# Substitutions in a minibinder against a nuclear pore complex subunit

The starting design was a 74-residue minibinder that laid its first two helices against a largely helical surface of the target, a nuclear pore complex subunit from Crocinitomicaceae (possibly a single domain of it).

Target sequence: MEKFELKASAHTPYIHFNAQSGEMIIQGRSISQPDEDFWAPVLKWFYAYAAAPHKTTHVIFNLEYFNISSSKQILFLLHKLNDLLEEGHDVHVEWRYTEDDLEMKESGFDFSCVVNVPFEFKCVPVEVVPSI

Starting design: GKEQLEKDFAEFKEYVQIHKGVWSEEKFEAVARLWKSIMYRWARYNGVASPETDKLIEETYQKMLAYVSKVMNQ

In silico complex, binder last:
């Protein structure tokens, strides 16, 4: 199954899903609208991947901001991950947050309460592009 | 503003109706807490954070909890 990659925009995250490694990255900002189709191809790809997943699936959420509409899409993804876990696959979520954004950590905790997939919470530096 | 919170509550009610046969009350309460946190972040992101907005967010959260309790105890 080919990799799935979308570039970040001001209101949509960077997506990098690799079926051969099981590494899945969601990074940036997600300000989706109810009629927006950004998440539809993301979820469609992941549902297809889940039919024959890698033995280990590791999903990294590195989000600066997301709205309620995006939270519904993230919940759909987490429930599919929970299905993989119940099918006996190895599944982990890495929820990243910055030290100045403890509310993002709390959001990750609330998401973790909805599924049985284990979450690892990782404090990371505020993202600054080194430009020298 | 207040209109966005009313829309968010309407979406929450719809979300509960879709999943009520599968999800526990505790899971819906976790979603309600999550959405409250997002509403606070939304207020800061849009420059409308204030004691008045905080009160509206808390009222919306309490409405969500009451709705979950009502639906799950039918």
């Amino acid at each position: 199954m080919e990799k799935f990659e979308l570039k970040a925009s001001a209101h949509t995250p960077y997506i990098h899903f690799n079926a051969q490694s099981g590494e899945m990255i969601i990074q940036g900002r997600s300000i989706s609208q109810p009629d927006e189709d950004f998440w539809a191809p993301v979820l469609k790809w992941f549902y297809a991947y889940a039919a024959a997943p890698h033995k280990t699936t590791h999903v990294i959420f590195n989000l600066e901001y997301f709205n309620i509409s995006s939270s519904k899409q993230i919940l759909f993804l987490l429930h599919k991950l929970n299905d993989l876990l119940e099918e006996g696959h190895d599944v982990h979520v890495e929820w990243r947050y910055t030290e100045d954004d403890l509310e993002m950590k709390e959001s990750g905790f609330d998401f973790s309460c909805v599924v049985n997939v284990p979450f690892e919470f990782k404090c990371v530096p505020v993202e600054v592009v080194p430009s020298i | 503003g207040k209109e966005q919170l009313e829309k968010d509550f309407a979406e929450f009610k719809e979300y509960v109706q879709i999943h009520k046969g599968v999800w526990s009350e505790e899971k819906f309460e976790a979603v309600a807490r999550l959405w409250k946190s997002i509403m606070y972040r939304w207020a800061r992101y849009n420059g409308v954070a204030s004691p008045e907005t905080d009160k509206l967010i808390e009222e919306t959260y309490q409405k969500m909890l009451a709705y979950v309790s009502k639906v799950m105890n039918q």

All structures and binding effects here were predicted, so experiments might show something different.

On the binder's first helix, Asp8, Glu11 and Tyr15 faced target Ile68, Lys72 and Leu75. In the following loop, binder Trp23 lay against target His79 and Val114. The second helix supplied a hydrophobic middle, including Leu34, Trp35 and Ile38, followed by Arg41 and Arg44, which paired with acidic target residues, and Tyr45, which reached the target's loops.

Each candidate was made from the best design so far, the incumbent, and compared with it. All substitutions were in the binder.

## 1. Tryptophan 35 to glutamate

With tryptophan 35 changed to glutamate, binding was expected to decrease relative to the starting design. The indole had rested against target Ile68 and Lys72 and hydrogen-bonded to Ser71. Glutamate kept a bond to Ser71 and formed a salt bridge with Lys72, but these apparently could not replace the ring's nonpolar surface. Tryptophan stayed.

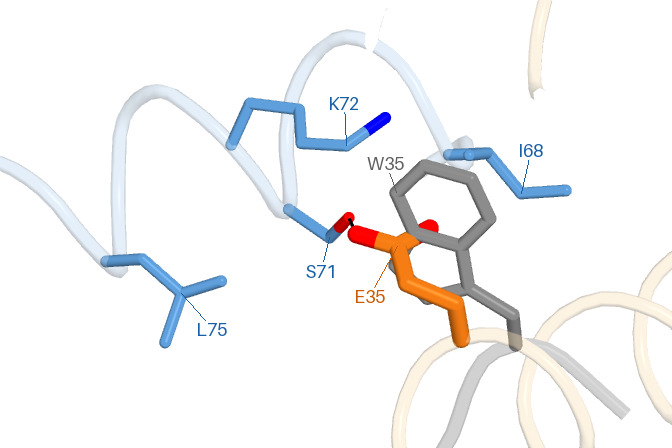
Tryptophan 35 (gray, old) to glutamate (orange, new), with target Ile68, Ser71, Lys72 and Leu75 in blue. In every panel, a dashed line is a polar contact in that particular model; some don't hold up in repeat predictions, and the text doesn't count them.

## 2. Alanine 30 to isoleucine

The predicted affinity of the alanine 30 to isoleucine candidate came out far ahead of the incumbent's. Alanine had only grazed target Asp110, Cys113 and Val114, whereas isoleucine settled against them, probably filling a gap that a methyl group left open. This candidate became the incumbent.

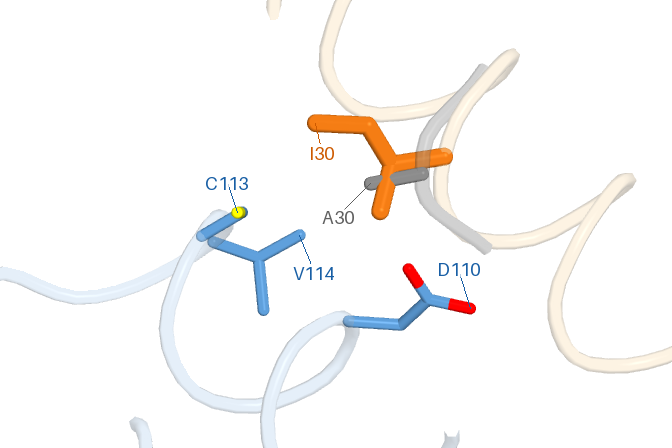
Alanine 30 to isoleucine, with target Asp110, Cys113 and Val114.

## 3. Tyrosine 45 to aspartate

In the tyrosine 45 to aspartate candidate, modelled recognition of the target was poorer. Tyrosine had hydrogen-bonded to target Arg29 and leaned on Tyr65, while the short aspartate hardly reached Tyr65. Other contacts also lapsed, including the salt bridge from binder Glu11 to target Lys72, so the cost may not have been purely local. Tyrosine was kept.

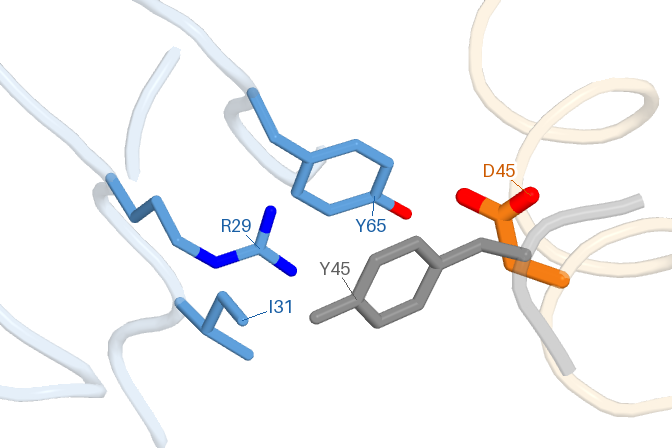
Tyrosine 45 to aspartate, with target Arg29, Ile31 and Tyr65.

## 4. Arginine 33 to leucine

Changing arginine 33 to leucine was expected to weaken binding. Arginine had formed a salt bridge with target Asp110, and leucine found no lasting partner. New contacts on the binder's first helix, including a bridge from Glu14 to target Lys72, seemingly did not offset the lost charge pair. Arginine stayed.

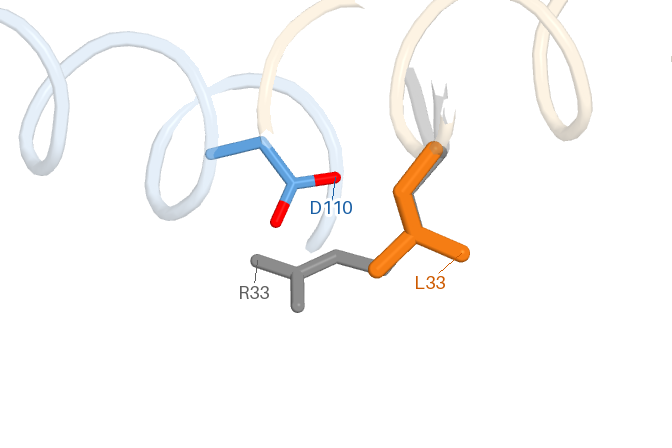
Arginine 33 to leucine, with target Asp110.

## 5. Glutamate 11 to lysine

The computed affinity of the glutamate 11 to lysine candidate fell far behind the incumbent's. Glutamate had paired with target Lys72, so repulsion between like charges was a plausible cause. The candidate could not be placed reliably on the target, however, which left its contacts unknown. It was dropped.

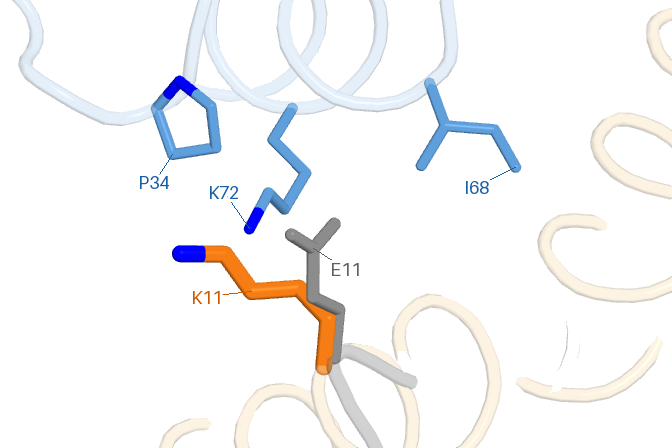
Glutamate 11 to lysine, laid onto the earlier design's pose, with target Pro34, Ile68 and Lys72.

## 6. Histidine 19 to tyrosine and valine 22 to arginine

With histidine 19 changed to tyrosine and valine 22 to arginine, predicted recognition was better. Histidine had only brushed target Phe76, while tyrosine lay against Phe76 and His79. In the binder's loop, valine had made no sustained contact, while arginine reached target Asp83 in a salt bridge. Binder Glu11, Glu14 and Tyr15 also gained polar contacts, with target Ser69, Lys72 and His79 respectively. Neither substitution was tried alone, so the credit could not be divided. Both entered the incumbent.

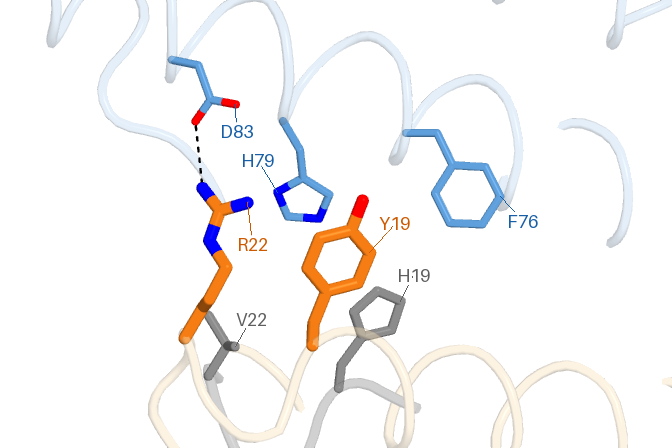
Histidine 19 to tyrosine and valine 22 to arginine, with target Phe76, His79 and Asp83.

## 7. Valine 31 to phenylalanine

Once valine 31 was changed to phenylalanine, binding was expected to drop sharply. Valine had touched target Leu75 and Val114, and the ring kept only Leu75. Binder Tyr15 and Ile18 also came away from target Lys72 and Phe76, suggesting that the extra bulk disturbed the first helix's seating. Valine was retained.

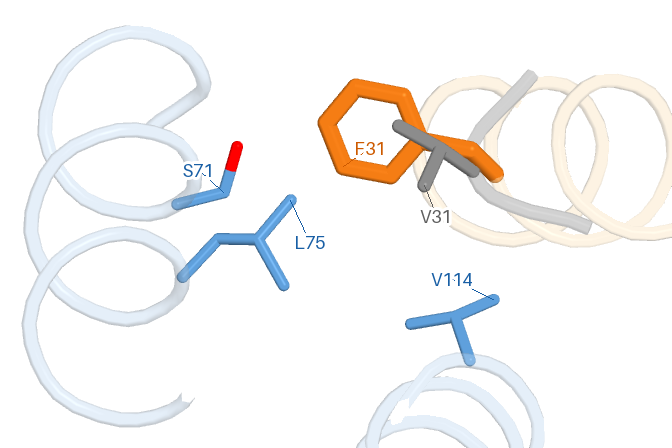
Valine 31 to phenylalanine, with target Ser71, Leu75 and Val114.

## 8. Isoleucine 38 to lysine

In predicted affinity, the isoleucine 38 to lysine candidate trailed the incumbent. Isoleucine had nestled against target Phe66, Asn67 and Ile68. Lysine lost Asn67 and gained a hydrogen bond to target Ser107, which probably did not repay the cost of putting a charge in largely nonpolar surroundings. Isoleucine stayed.

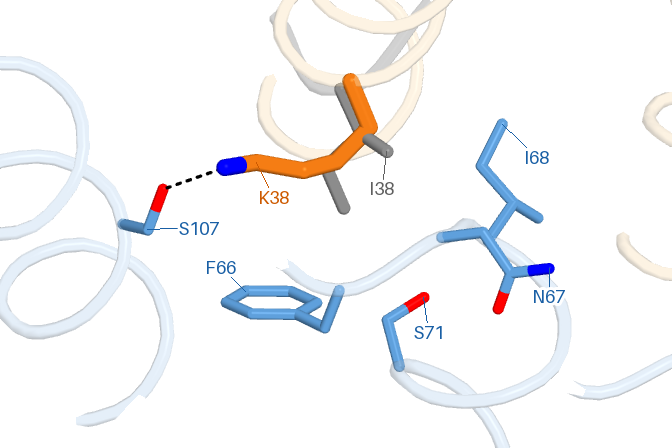
Isoleucine 38 to lysine, with target Phe66, Asn67, Ile68, Ser71 and Ser107.

## 9. Aspartate 8 to leucine and glutamate 11 to arginine

With aspartate 8 changed to leucine and glutamate 11 to arginine, modelled recognition was far poorer. Leucine met target Ile68, as aspartate had. Arginine only skimmed the surface, giving up glutamate's hydrogen bond to target Ser69 and salt bridge with Lys72. The charge reversal echoed candidate 5 and was the likelier cause, though a cost from leucine could not be excluded. Neither was kept.

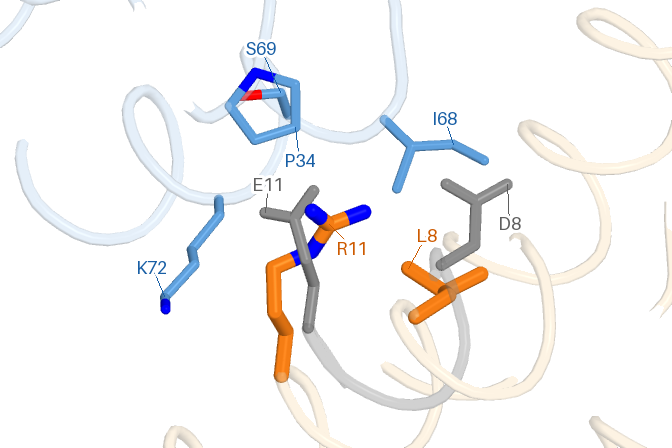
Aspartate 8 to leucine and glutamate 11 to arginine, with target Pro34, Ile68, Ser69 and Lys72.

## 10. Arginine 33 to lysine

After changing arginine 33 to lysine, binding was expected to stay about level. Lysine preserved the salt bridge with target Asp110. Together with the leucine result, this suggested that positive charge mattered more here than the side chain carrying it. The incumbent was unchanged.

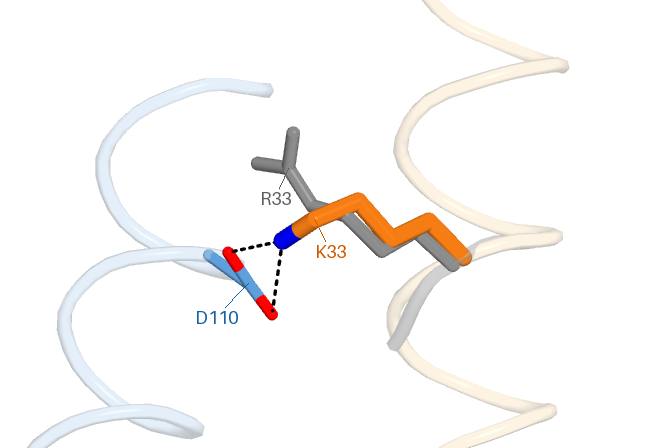
Arginine 33 to lysine, with target Asp110.

## 11. Leucine 34 to isoleucine

The computed affinity of the leucine 34 to isoleucine candidate came out far behind. Leucine had fitted against target Ser107, Asp110 and Phe111, and its isomer no longer reached Ser107. Branching closer to the backbone may have spoiled a close fit, but so modest a contact change did not fully explain so large a loss. Leucine stayed.

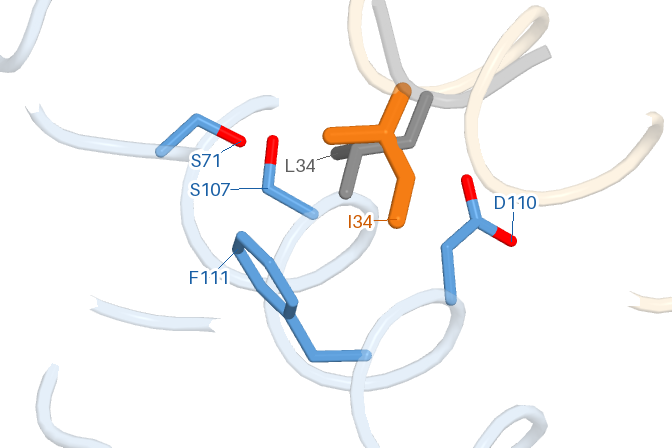
Leucine 34 to isoleucine, with target Ser71, Ser107, Asp110 and Phe111.

## 12. Valine 31 to methionine

In the valine 31 to methionine candidate, predicted recognition was poorer. Methionine kept valine's contacts with target Leu75 and Val114, but binder Trp35 parted from Leu75, and binder Glu11 lost its hydrogen bond to target Ser69. As with phenylalanine, a larger side chain seemed to unsettle other contacts. Valine remained.

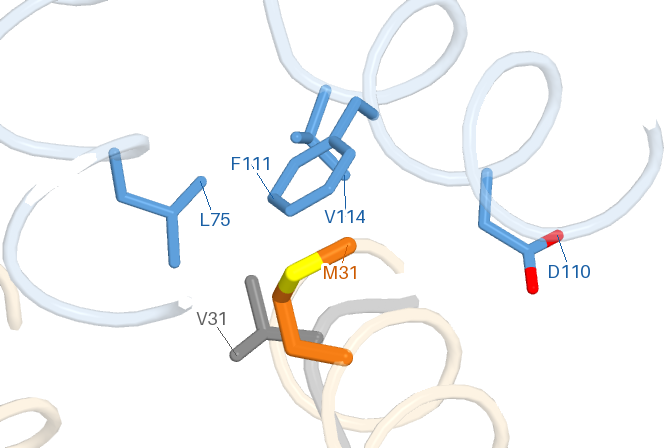
Valine 31 to methionine, with target Leu75, Asp110, Phe111 and Val114.

## 13. Tryptophan 23 to leucine

With tryptophan 23 changed to leucine, binding was expected to increase. Tryptophan had spanned target His79 and Val114, while leucine touched only His79. Meanwhile, binder Lys27 gained a hydrogen bond to the backbone of target Cys113, and binder Glu11 came to lie against target Lys72. The smaller loop residue may have let the flanking helices settle better. This candidate became the incumbent.

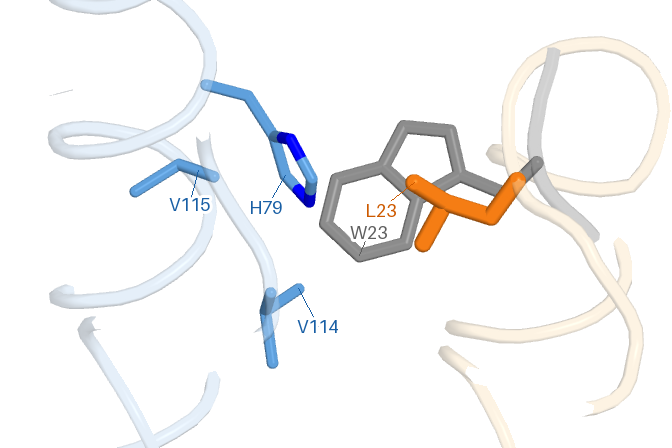
Tryptophan 23 to leucine, with target His79, Val114 and Val115.

## 14. Arginine 33 to lysine

Tried again, now alongside binder Leu23, arginine 33 to lysine came out about even with the incumbent in predicted affinity. Either side chain bridged to target Asp110, again pointing to charge as the useful feature. Arginine stayed.

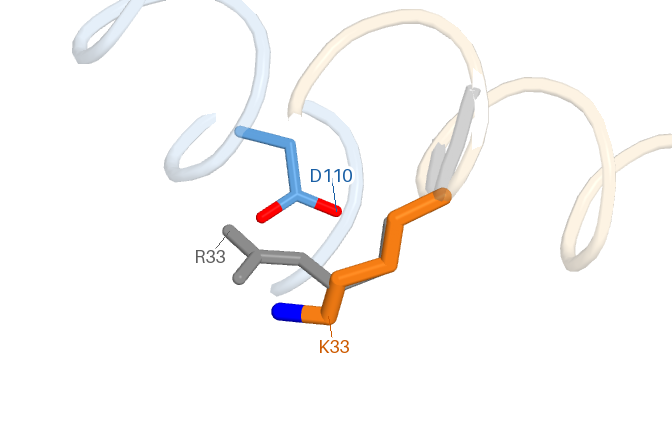
Arginine 33 to lysine, with target Asp110.

## 15. Isoleucine 38 to phenylalanine

In the isoleucine 38 to phenylalanine candidate, modelled recognition was poorer. The ring kept target Phe66 and Ile68, lost Asn67, and extended to Ser71, Ser107 and Phe111. Wider contact did not itself explain the decline, though the rigid ring may have crowded the site. Isoleucine was kept.

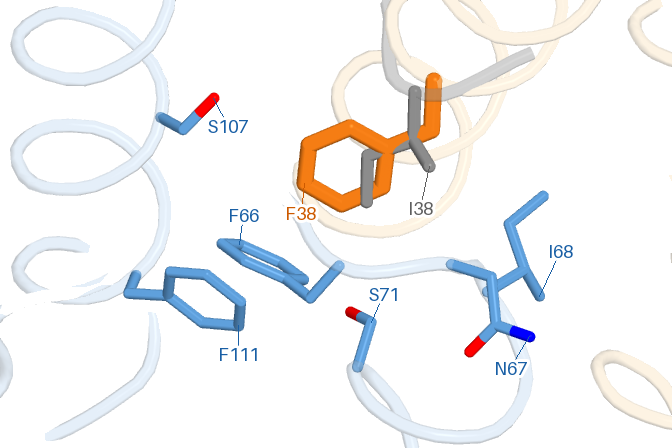
Isoleucine 38 to phenylalanine, with target Phe66, Asn67, Ile68, Ser71, Ser107 and Phe111.

## 16. Tryptophan 35 to phenylalanine

Changing tryptophan 35 to phenylalanine was expected to leave binding roughly level. Phenylalanine still covered target Ile68 and Leu75 but gave up the indole's contacts with Ser71 and Lys72, including the hydrogen bond to Ser71. Since glutamate had kept such a bond and fared worse, nonpolar coverage appeared to matter more. The incumbent kept tryptophan.

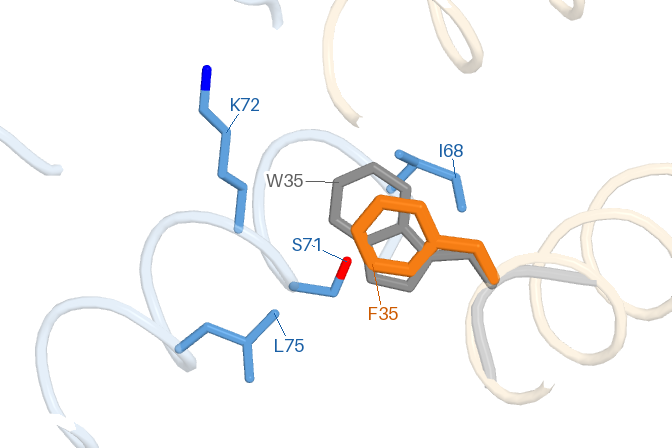
Tryptophan 35 to phenylalanine, with target Ile68, Ser71, Lys72 and Leu75.

## 17. Isoleucine 38 to valine

The computed affinity of the isoleucine 38 to valine candidate roughly matched the incumbent's. Although one carbon smaller, valine still reached target Phe66, Asn67 and Ile68, so that carbon seemed dispensable. The substitution was not carried forward.

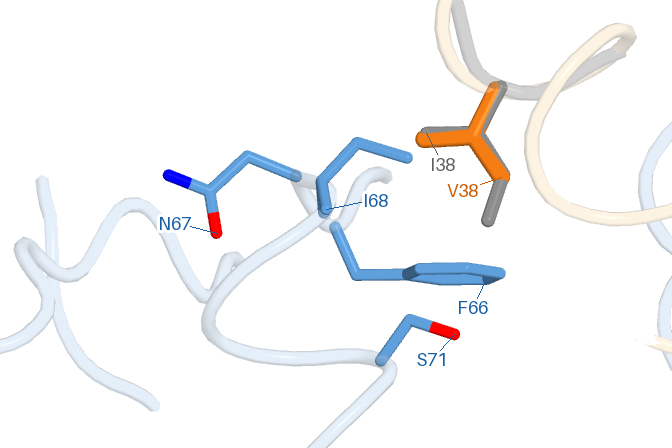
Isoleucine 38 to valine, with target Phe66, Asn67, Ile68 and Ser71.

## 18. Glutamate 14 to aspartate

In the glutamate 14 to aspartate candidate, predicted recognition was essentially intact. The shorter acid kept the salt bridge with target Lys72 and also lay against that residue. Binder Glu11 lost its hold on target Ser69, and binder Tyr15 its contact with Lys72, without evident net cost. Glutamate stayed.

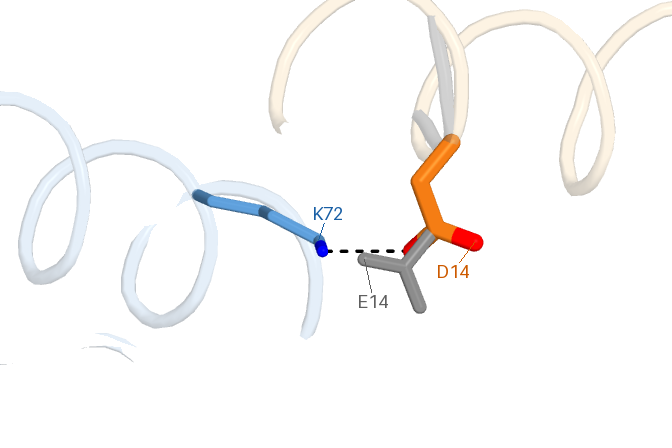
Glutamate 14 to aspartate, with target Lys72.

## 19. Isoleucine 38 to leucine

With isoleucine 38 changed to leucine, binding was expected to hold about steady. Leucine retained target Phe66 and Ile68 while losing Asn67. Branching thus appeared to matter much less here than at binder position 34. The incumbent was unchanged.

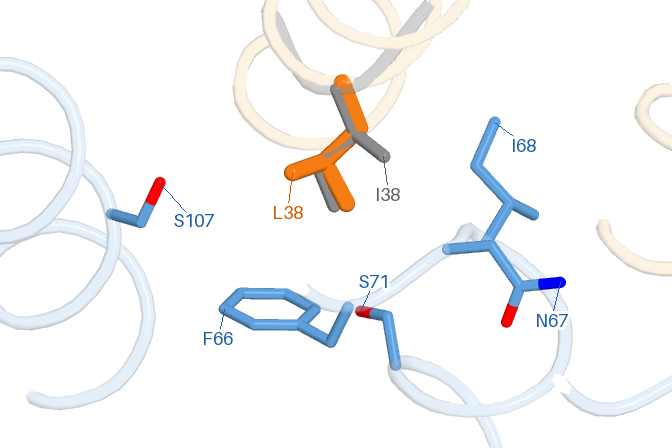
Isoleucine 38 to leucine, with target Phe66, Asn67, Ile68, Ser71 and Ser107.

## The resulting design

The best design overall was candidate 13, which carried histidine 19 to tyrosine, valine 22 to arginine, tryptophan 23 to leucine and alanine 30 to isoleucine. It was predicted to bind far better than the start, and its interface was modelled with confidence.

Final design: GKEQLEKDFAEFKEYVQIYKGRLSEEKFEIVARLWKSIMYRWARYNGVASPETDKLIEETYQKMLAYVSKVMNQ

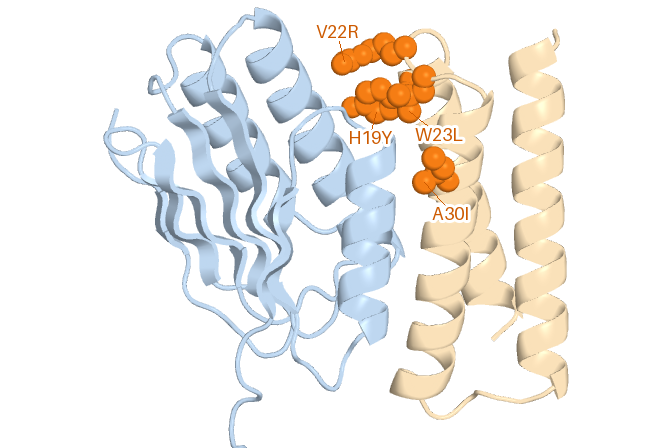
The final complex, with the target pale blue, the binder pale orange and side chains that differ from the start as orange spheres.

## What the predictions favored

The predictions favored a closely fitted hydrophobic face on the binder's second helix. Isoleucine at position 30, against target Asp110, Cys113 and Val114, gave the largest gain. Position 31 did best with compact valine, and position 34 with leucine rather than its isomer. Position 35 accepted tryptophan or phenylalanine over target Ile68 and Leu75, while position 38 accepted isoleucine, valine or leucine.

Around that face, they favored complementary charges: acids at binder positions 11 and 14 faced target Lys72, though 14 was only tried with acids, and arginine or lysine at 33 paired with target Asp110. Tyrosine suited position 45, beside target Arg29 and Tyr65. Binder Tyr19 and Arg22 helped when introduced together, reaching target Phe76, His79 and Asp83, and leucine served better than tryptophan at loop position 23.

The changes to avoid in the binder, on these predictions, were a positive charge at 11, extra bulk at 31, loss of the positive charge at 33, isoleucine at 34, an acid in place of the ring at 35 or 45, and lysine or phenylalanine at 38.